Engineer: The target is the putative catalytic core domain of a MazG NTP pyrophosphohydrolase from the TACK group. The site is mostly helical and mixes oily side chains with polar and charged ones, so a binder must cover the former without stranding the latter away from water.

The target sequence is: MTKVAVEAAEIYKELRNLVSEARKCGMEDSGSYRKLVNVLNELASALHAMLYIDKKLDPEVEEKVKEALNPPT

The starting nanobody is: QVQLQESGGGLVQAGGSLRLSCTTSGFTFGIYAISWFRQAPGEEREFVGEIKSFGERTRYADSVKGRFTISRDNAKNTFYLQMNSLKTEDTAVYYCARGEFVLETDDEDYYDPWGQGTQVTVSS

Computed backbone of the complex, before any changes:
């Protein structure tokens, strides 16, 4: 469970960066961009579920997931 | 069925304050954003501000920064728009809408559902 949560949080951060780059490149009007956003949203939902439905993460892993969802400014 | 309902609109003098409420129902669990938009007669719907359901990060349109504040009451499934230092140009129908947690966008197409709106009229 810990490895899955940590890896999922890393994938989320990478995908969020990819979506941000796609927007900066002017892709926000494309159907493929809309699908990337949907994937990112579902992954965010899965991370949120790990925190508040499953509730099986060690505190340090829990903080890593929380920071991925709400990075410091 | 996910539903949003605005309330608290009315007539207020310029310089005054007003607090709008957005009551949500059918949100059993999730990660999302709640945004406020407004529409003056003859104009397109304009983004006002947004609060994320997790982390409670907020953002605002430049035209309302420093005057408007979004907050939430988790116990009541209610979000608030506190509007201070109101100007006549703030006159509009105000809507709340559910957006995606992962985006910061002014594009209406990314918001569903929408409330029915509440009128705010600011007199000079």
């Amino acid at each position: 469970m810990t490895k899955v949560a940590v890896e999922a949080a890393e994938i989320y951060k990478e995908l969020r960066n990819l979506v941000s780059e796609a927007r900066k490149c002017g892709m926000e009007d494309s159907g493929s961009y809309r699908k990337l956003v949907n994937v990112l949203n579902e992954l965010a939902s899965a991370l949120h579920a790990m925190l508040y439905i499953d509730k099986k993460l060690d505190p340090e892993v829990e903080e890593k997931v929380k920071e991925a969802l709400n990075p410091p400014t | 069925q996910v539903q949003l309902q605005e309330s608290g609109g009315g007539l207020v003098q310029a310089g005054g304050s007003l607090r709008l409420s957005c009551t949500t129902s059918g949100f059993t669990f999730g990660i999302y954003a709640i945004s406020w938009f407004r529409q003056a007669p003859g104009e397109e719907r304009e983004f006002v501000g947004e609060i994320k359901s997790f982390g409670e990060r907020t953002r605002y349109a430049d035209s309302v920064k420093g005057r408007f504040t979004i907050s939430r009451d988790n116990a009541k499934n209610t979000f608030y728009l506190q509007m201070n230092s109101l100007k006549t140009e703030d006159t509009a129908v105000y809507y709340c809408a559910r957006g995606e947690f992962v985006l910061e966008t002014d594009d209406e197409d990314y918001y569903d559902p929408w409330g029915q709106g509440t009128q705010v009229t600011v007199s000079s």

Analyst: All structures and binding outcomes here are computed predictions, with nothing measured in an assay. Numbering runs sequentially along each chain, not by an antibody scheme.

At the start, the binder's Phe29 and Ile31 in CDR1 lie around target His48. In CDR2, Phe54 spans target His48, Tyr52, Lys66, Leu69 and Asn70, while Arg57 reaches the target's terminal loop. CDR3 meets target Arg34, Val37, Leu40, Asn41 and Leu69. Each mutant is made from, and compared with, the best binder so far, called the template.

Engineer: Does phenylalanine 101 to valine, in CDR3, make a poorer binder?

Analyst: Yes, it is predicted to be poorer. Phe101 rests against target Leu69, whereas the valine mutant cannot be placed reliably. Valine may be too short to fill that space.

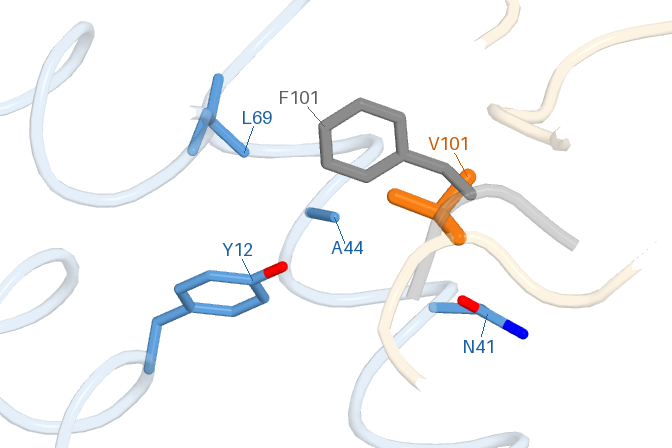
Phenylalanine 101 to valine near target Asn41 and Leu69, with the old side chain gray, the new one orange and target residues blue. These views use one predicted model apiece and draw its polar contacts as dashes; the text follows the consensus of the predictions, so the two can differ.

Engineer: Is binding stronger with aspartate 109 to serine plus tyrosine 110 to tryptophan, both in CDR3?

Analyst: Yes, it is predicted to be stronger, and this becomes the template. Tyr110 lies against target Arg34, while the broader Trp110 also covers Tyr33 and Val37. Asp109 has no steady partner, and Ser109 grazes target Arg34. Binder Ile31 also gains target Ala44. The larger ring plausibly helps, but neither mutation is isolated.

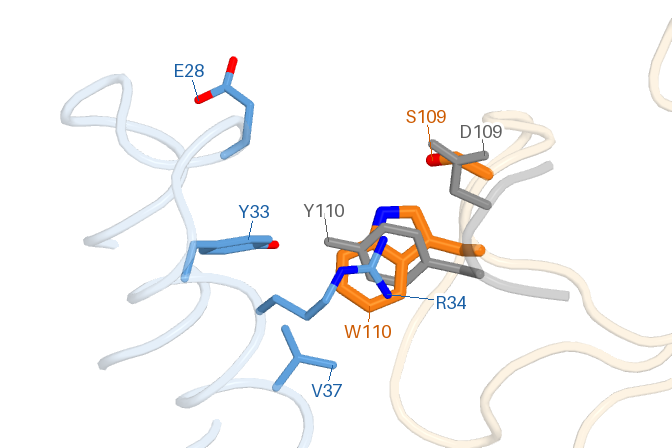
Aspartate 109 to serine and tyrosine 110 to tryptophan, with target Tyr33, Arg34 and Val37.

Engineer: How does glutamate 100 to leucine affect the binder?

Analyst: It probably outperforms the template, and it is carried forward. In CDR3, Glu100 only brushes target Asn41, while leucine settles against it. The gain could come from that packing or from removing a charge at the interface.

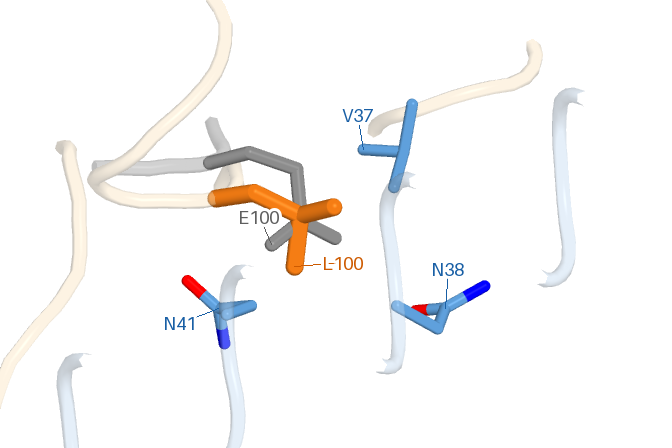
Glutamate 100 to leucine, with target Val37, Asn38 and Asn41.

Engineer: Is glycine 55 to tyrosine, with tryptophan 110 to glutamate, a poorer binder?

Analyst: Yes, it is computed to be poorer. In CDR2, Gly55 hardly reaches target Asn70. Tyr55 leans on target Leu69 and Asn70, but binder Phe54 loses both. Glu110 trades the tryptophan's packing for a salt bridge to target Arg34, and the template's hydrogen bond from Ser109 to that arginine disappears. The new contacts apparently fail to repay those displaced.

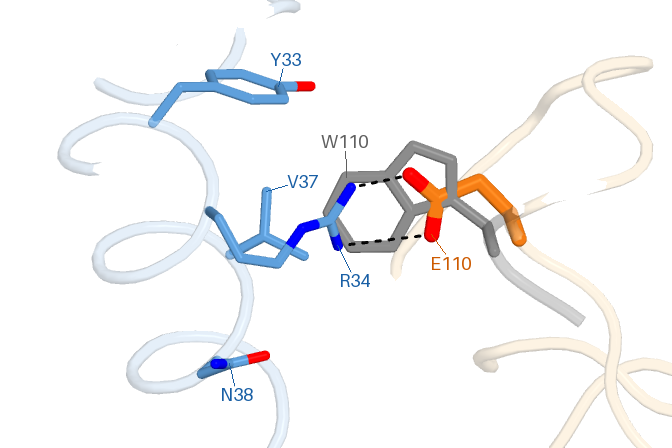
Tryptophan 110 to glutamate, with target Tyr33, Arg34 and Val37.

Engineer: Do isoleucine 31 to asparagine and phenylalanine 101 to leucine together strengthen binding?

Analyst: No, predicted binding is far weaker. Asn31 keeps target Ser45 but gives up Ala44 and His48. Leu101 retains a backbone hydrogen bond to target Asn41 but loses Leu69, and binder Arg57 loses its bond to target Pro71. Both mutations shed nonpolar contact, so either could be responsible.

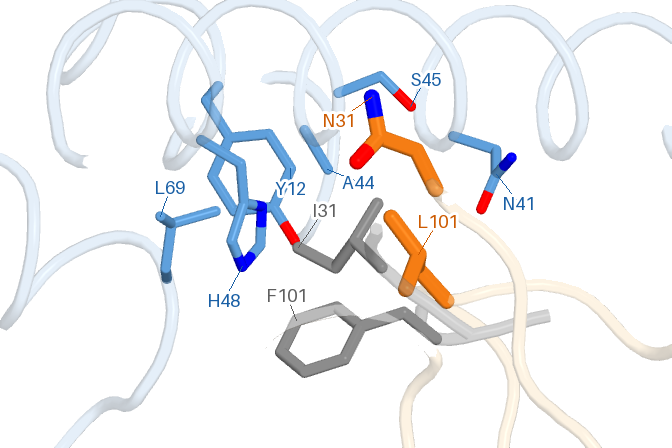
Isoleucine 31 to asparagine and phenylalanine 101 to leucine, with target Ser45, His48 and Leu69.

Engineer: How does tryptophan 110 to glutamine compare?

Analyst: It probably underperforms the template by a wide margin. Without the ring against target Tyr33, Arg34 and Val37, no dependable binding arrangement emerges. A flexible amide seems a poor substitute for a broad aromatic face.

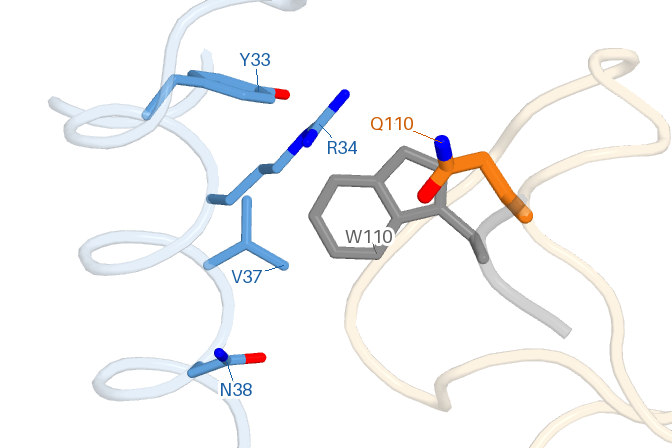
Tryptophan 110 to glutamine, with target Tyr33, Arg34 and Val37.

Engineer: Does phenylalanine 101 to arginine give a poorer binder?

Analyst: Yes, far poorer in the prediction. Phe101 contacts target Leu69 and bonds through its backbone to Asn41, but the arginine mutant's placement is uncertain. Arginine has length, yet its charge probably suits a leucine neighbour badly.

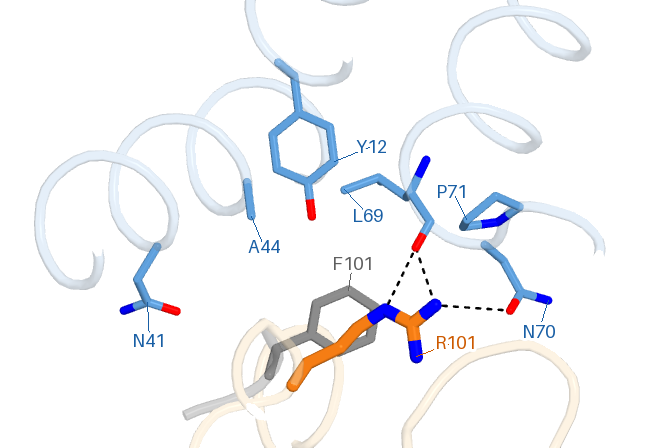
Phenylalanine 101 to arginine, with target Asn41, Leu69 and Asn70.

Engineer: Is phenylalanine 29 to isoleucine, with valine 102 to threonine, a stronger binder?

Analyst: No, it is expected to be much weaker. Ile29 keeps target Ile53 but loses His48 and Tyr52. In CDR3, Thr102 preserves valine's contacts with target Tyr12, Leu40 and Asn41 and adds a hydrogen bond to Asn41. Burying a hydroxyl may cost more than that bond returns, though the pairing leaves the cause open.

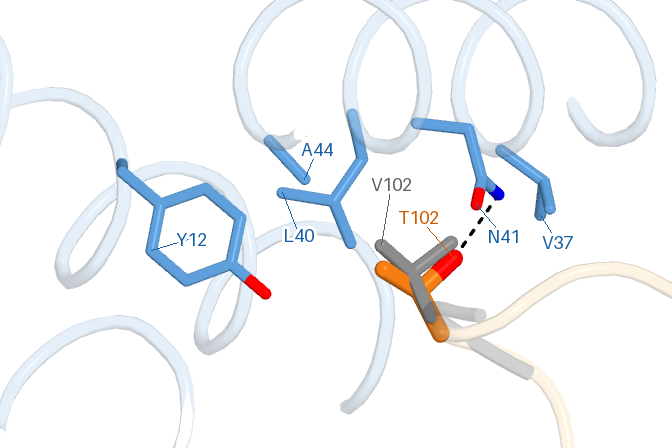
Valine 102 to threonine, with target Tyr12, Leu40 and Asn41.

Engineer: What is the effect of serine 109 to isoleucine?

Analyst: It probably falls far below the template. Ser109 hydrogen-bonds to target Arg34, and with isoleucine the complex has no trustworthy geometry. The missing hydroxyl or the added branched bulk could explain that.

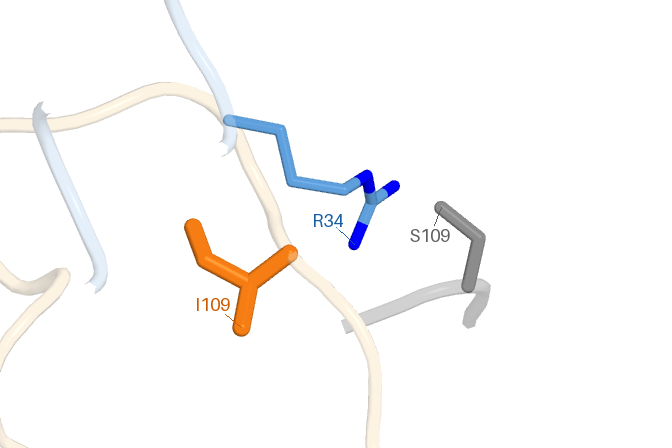
Serine 109 to isoleucine beside target Arg34, with the mutant laid onto the template's pose.

Engineer: Is binding poorer with phenylalanine 54 to methionine plus leucine 100 to glutamine?

Analyst: Yes, modelled binding is poorer. Met54 holds target Lys66 and Leu69 but lets go of His48, Tyr52 and Asn70. Gln100 only skims target Asn41, and binder Asp107 now sits near the like-charged target Asp29. Losing the ring's reach is one plausible cause among these.

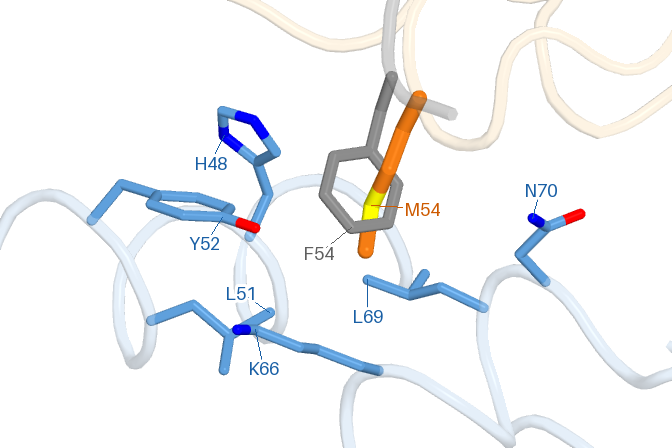
Phenylalanine 54 to methionine, with target His48, Tyr52, Lys66 and Leu69.

Engineer: Does leucine 100 to proline make a stronger binder?

Analyst: No, it is predicted to be equivalent, so leucine stays. Proline gives up most of the contact with target Asn41 at no clear cost. That suggests leucine's earlier gain owes more to removing glutamate than to packing.

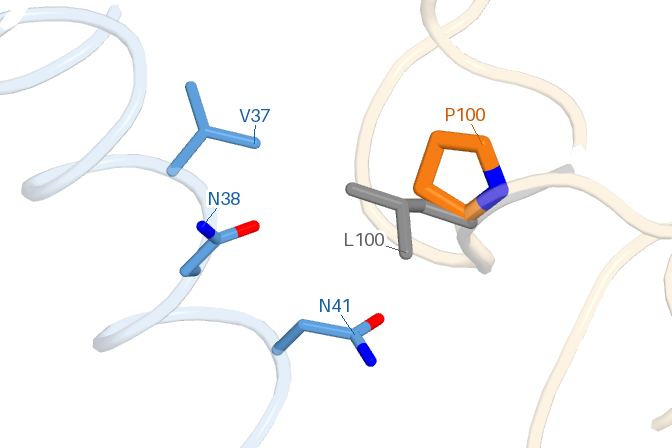
Leucine 100 to proline, with target Val37, Asn38 and Asn41.

Engineer: How does phenylalanine 101 to aspartate fare?

Analyst: It probably does far worse than the template. The ring against target Leu69 is gone, and the binder finds no convincing position. With both charges faring badly and valine also behind, this spot appears to need nonpolar bulk.

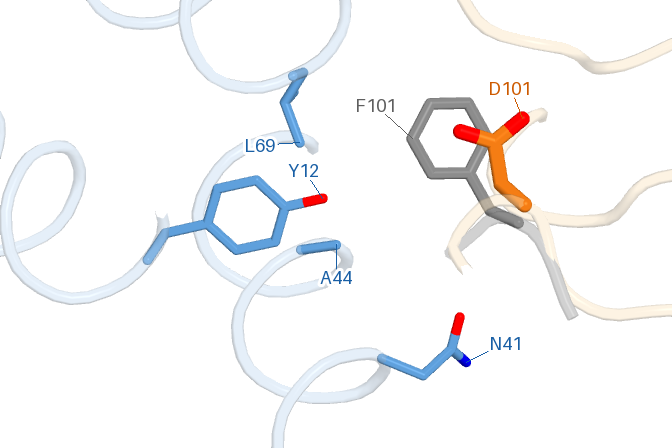
Phenylalanine 101 to aspartate near target Asn41 and Leu69, with the mutant laid onto the template's pose.

Engineer: Is arginine 57 to histidine a poorer binder?

Analyst: No, computed binding is about the same, and arginine stays. Arg57 hydrogen-bonds to target Asn70 and the Pro71 backbone, while histidine merely brushes Asn70. Binder Phe29 also loses target Tyr52. Those hydrogen bonds may be worth little because water competes for them.

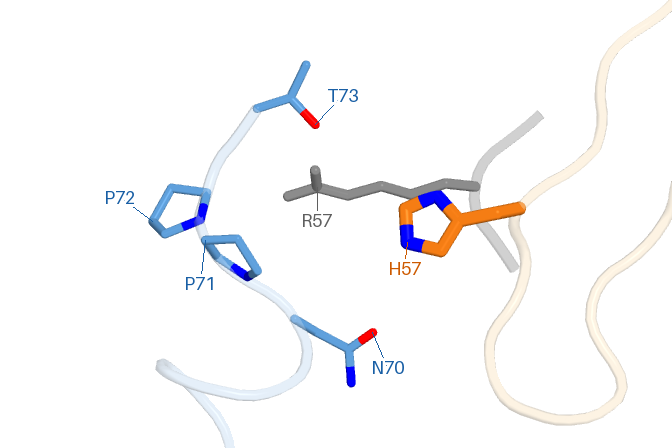
Arginine 57 to histidine, with target Asn70 and Pro71.

Engineer: Does phenylalanine 29 to serine strengthen binding?

Analyst: Yes, it is predicted to bind more strongly, and it becomes the template. Phe29 lies against target His48, Tyr52 and Ile53, whereas Ser29 just grazes target Ser45. The contacts do not explain the gain, though a smaller residue might let CDR1 settle more comfortably.

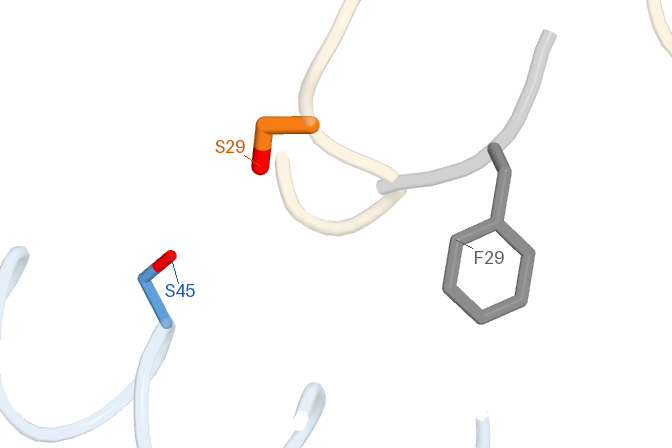
Phenylalanine 29 to serine near target Ser45, with the old binder laid onto the new pose.

Engineer: What does glycine 55 to phenylalanine do?

Analyst: It probably underperforms the template severely. Where glycine scarcely meets target Asn70, the ring covers Lys66, Leu69 and Asn70. However, binder Phe54 loses target Lys66 and Asn70, and binder Ile31 loses target Leu69. Like tyrosine, it seems to compete with its neighbour, and the loop may also need glycine's flexibility.

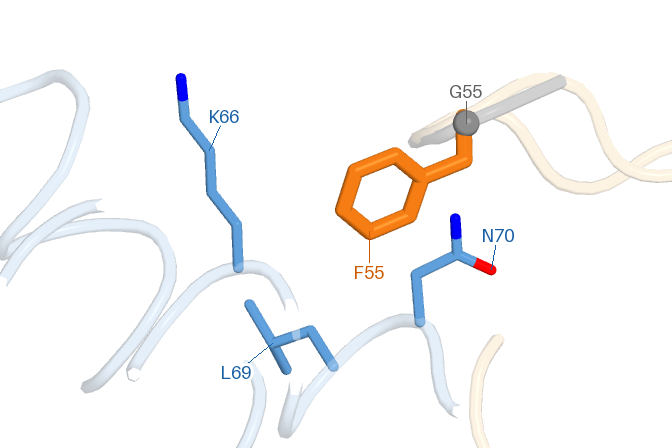
Glycine 55 to phenylalanine, with target Lys66, Leu69 and Asn70.

Engineer: Is phenylalanine 54 to leucine, with serine 109 to methionine, a poorer binder?

Analyst: Yes, it is expected to be poorer. Leu54 retains only target Tyr52 and Leu69, and Met109 replaces the hydrogen bond to target Arg34 with a glancing touch. Binder Ile31 and Leu100 lose target Leu69 and Asn41, respectively. Either mutation could account for the loosening.

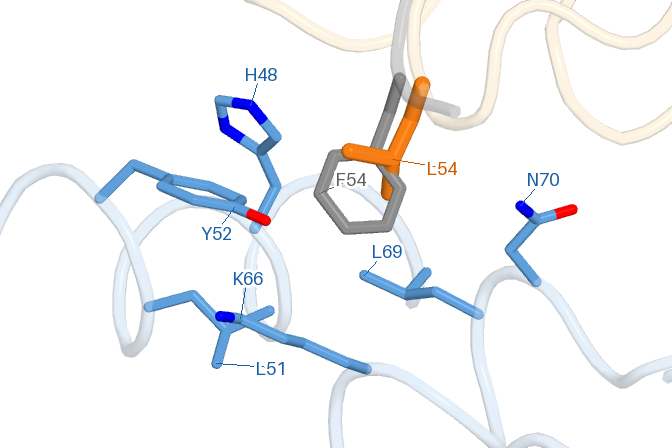
Phenylalanine 54 to leucine, with target His48, Tyr52 and Leu69.

Engineer: On the template carrying Ser29, does tryptophan 110 to glutamine give a stronger binder?

Analyst: No, a far weaker one by prediction. Gln110 makes no lasting contact where tryptophan covers target Tyr33, Arg34 and Val37. Binder Ser109 loses its bond to target Arg34, while binder Ile31 and Arg57 lose packing against target Leu69 and Asn70, respectively. The tryptophan appears to steady the wider interface.

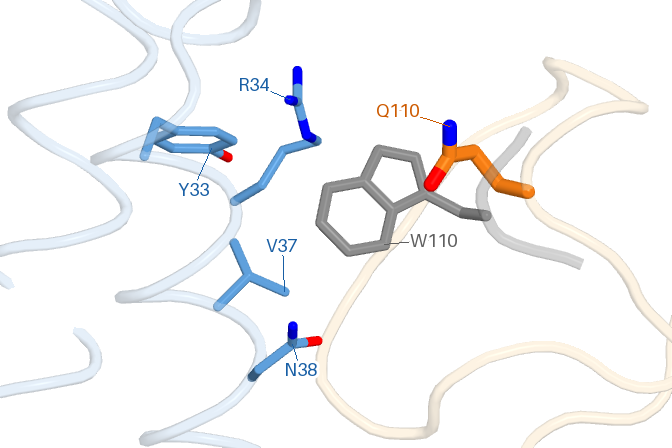
Tryptophan 110 to glutamine, with target Tyr33, Arg34, Val37 and Asn38.

Engineer: Which design is best overall?

Analyst: The one combining phenylalanine 29 to serine, glutamate 100 to leucine, aspartate 109 to serine and tyrosine 110 to tryptophan. It is predicted to bind far better than the start, with a confidently modelled interface.

Its sequence is: QVQLQESGGGLVQAGGSLRLSCTTSGFTSGIYAISWFRQAPGEEREFVGEIKSFGERTRYADSVKGRFTISRDNAKNTFYLQMNSLKTEDTAVYYCARGLFVLETDDESWYDPWGQGTQVTVSS

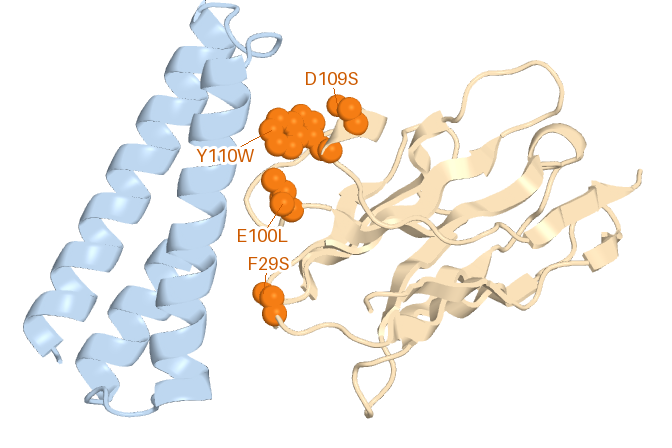
The whole final complex, with the target pale blue, the binder pale orange and side chains that differ from the start as orange spheres.

Engineer: What does this target want from a binder?

Analyst: The predictions favor well-placed aromatic rings: Trp110 against target Tyr33, Arg34 and Val37, and Phe101 against target Leu69. They also favor Phe54 across target His48, Tyr52 and the region around Leu69, with nonpolar Ile31 and Val102 along the helical surface, although the evidence for these comes only from paired mutations.

Around those binder residues, the preference is for a small serine at 109 that can bond to target Arg34, glycine at 55, serine over phenylalanine at 29, and leucine or proline over glutamate at 100. Position 57 accepts arginine or histidine. The predictions argue against charge or a small side chain at 101, polar replacements for the ring at 110, and bulk at 55 or 109, especially where new contacts come at a neighbour's expense.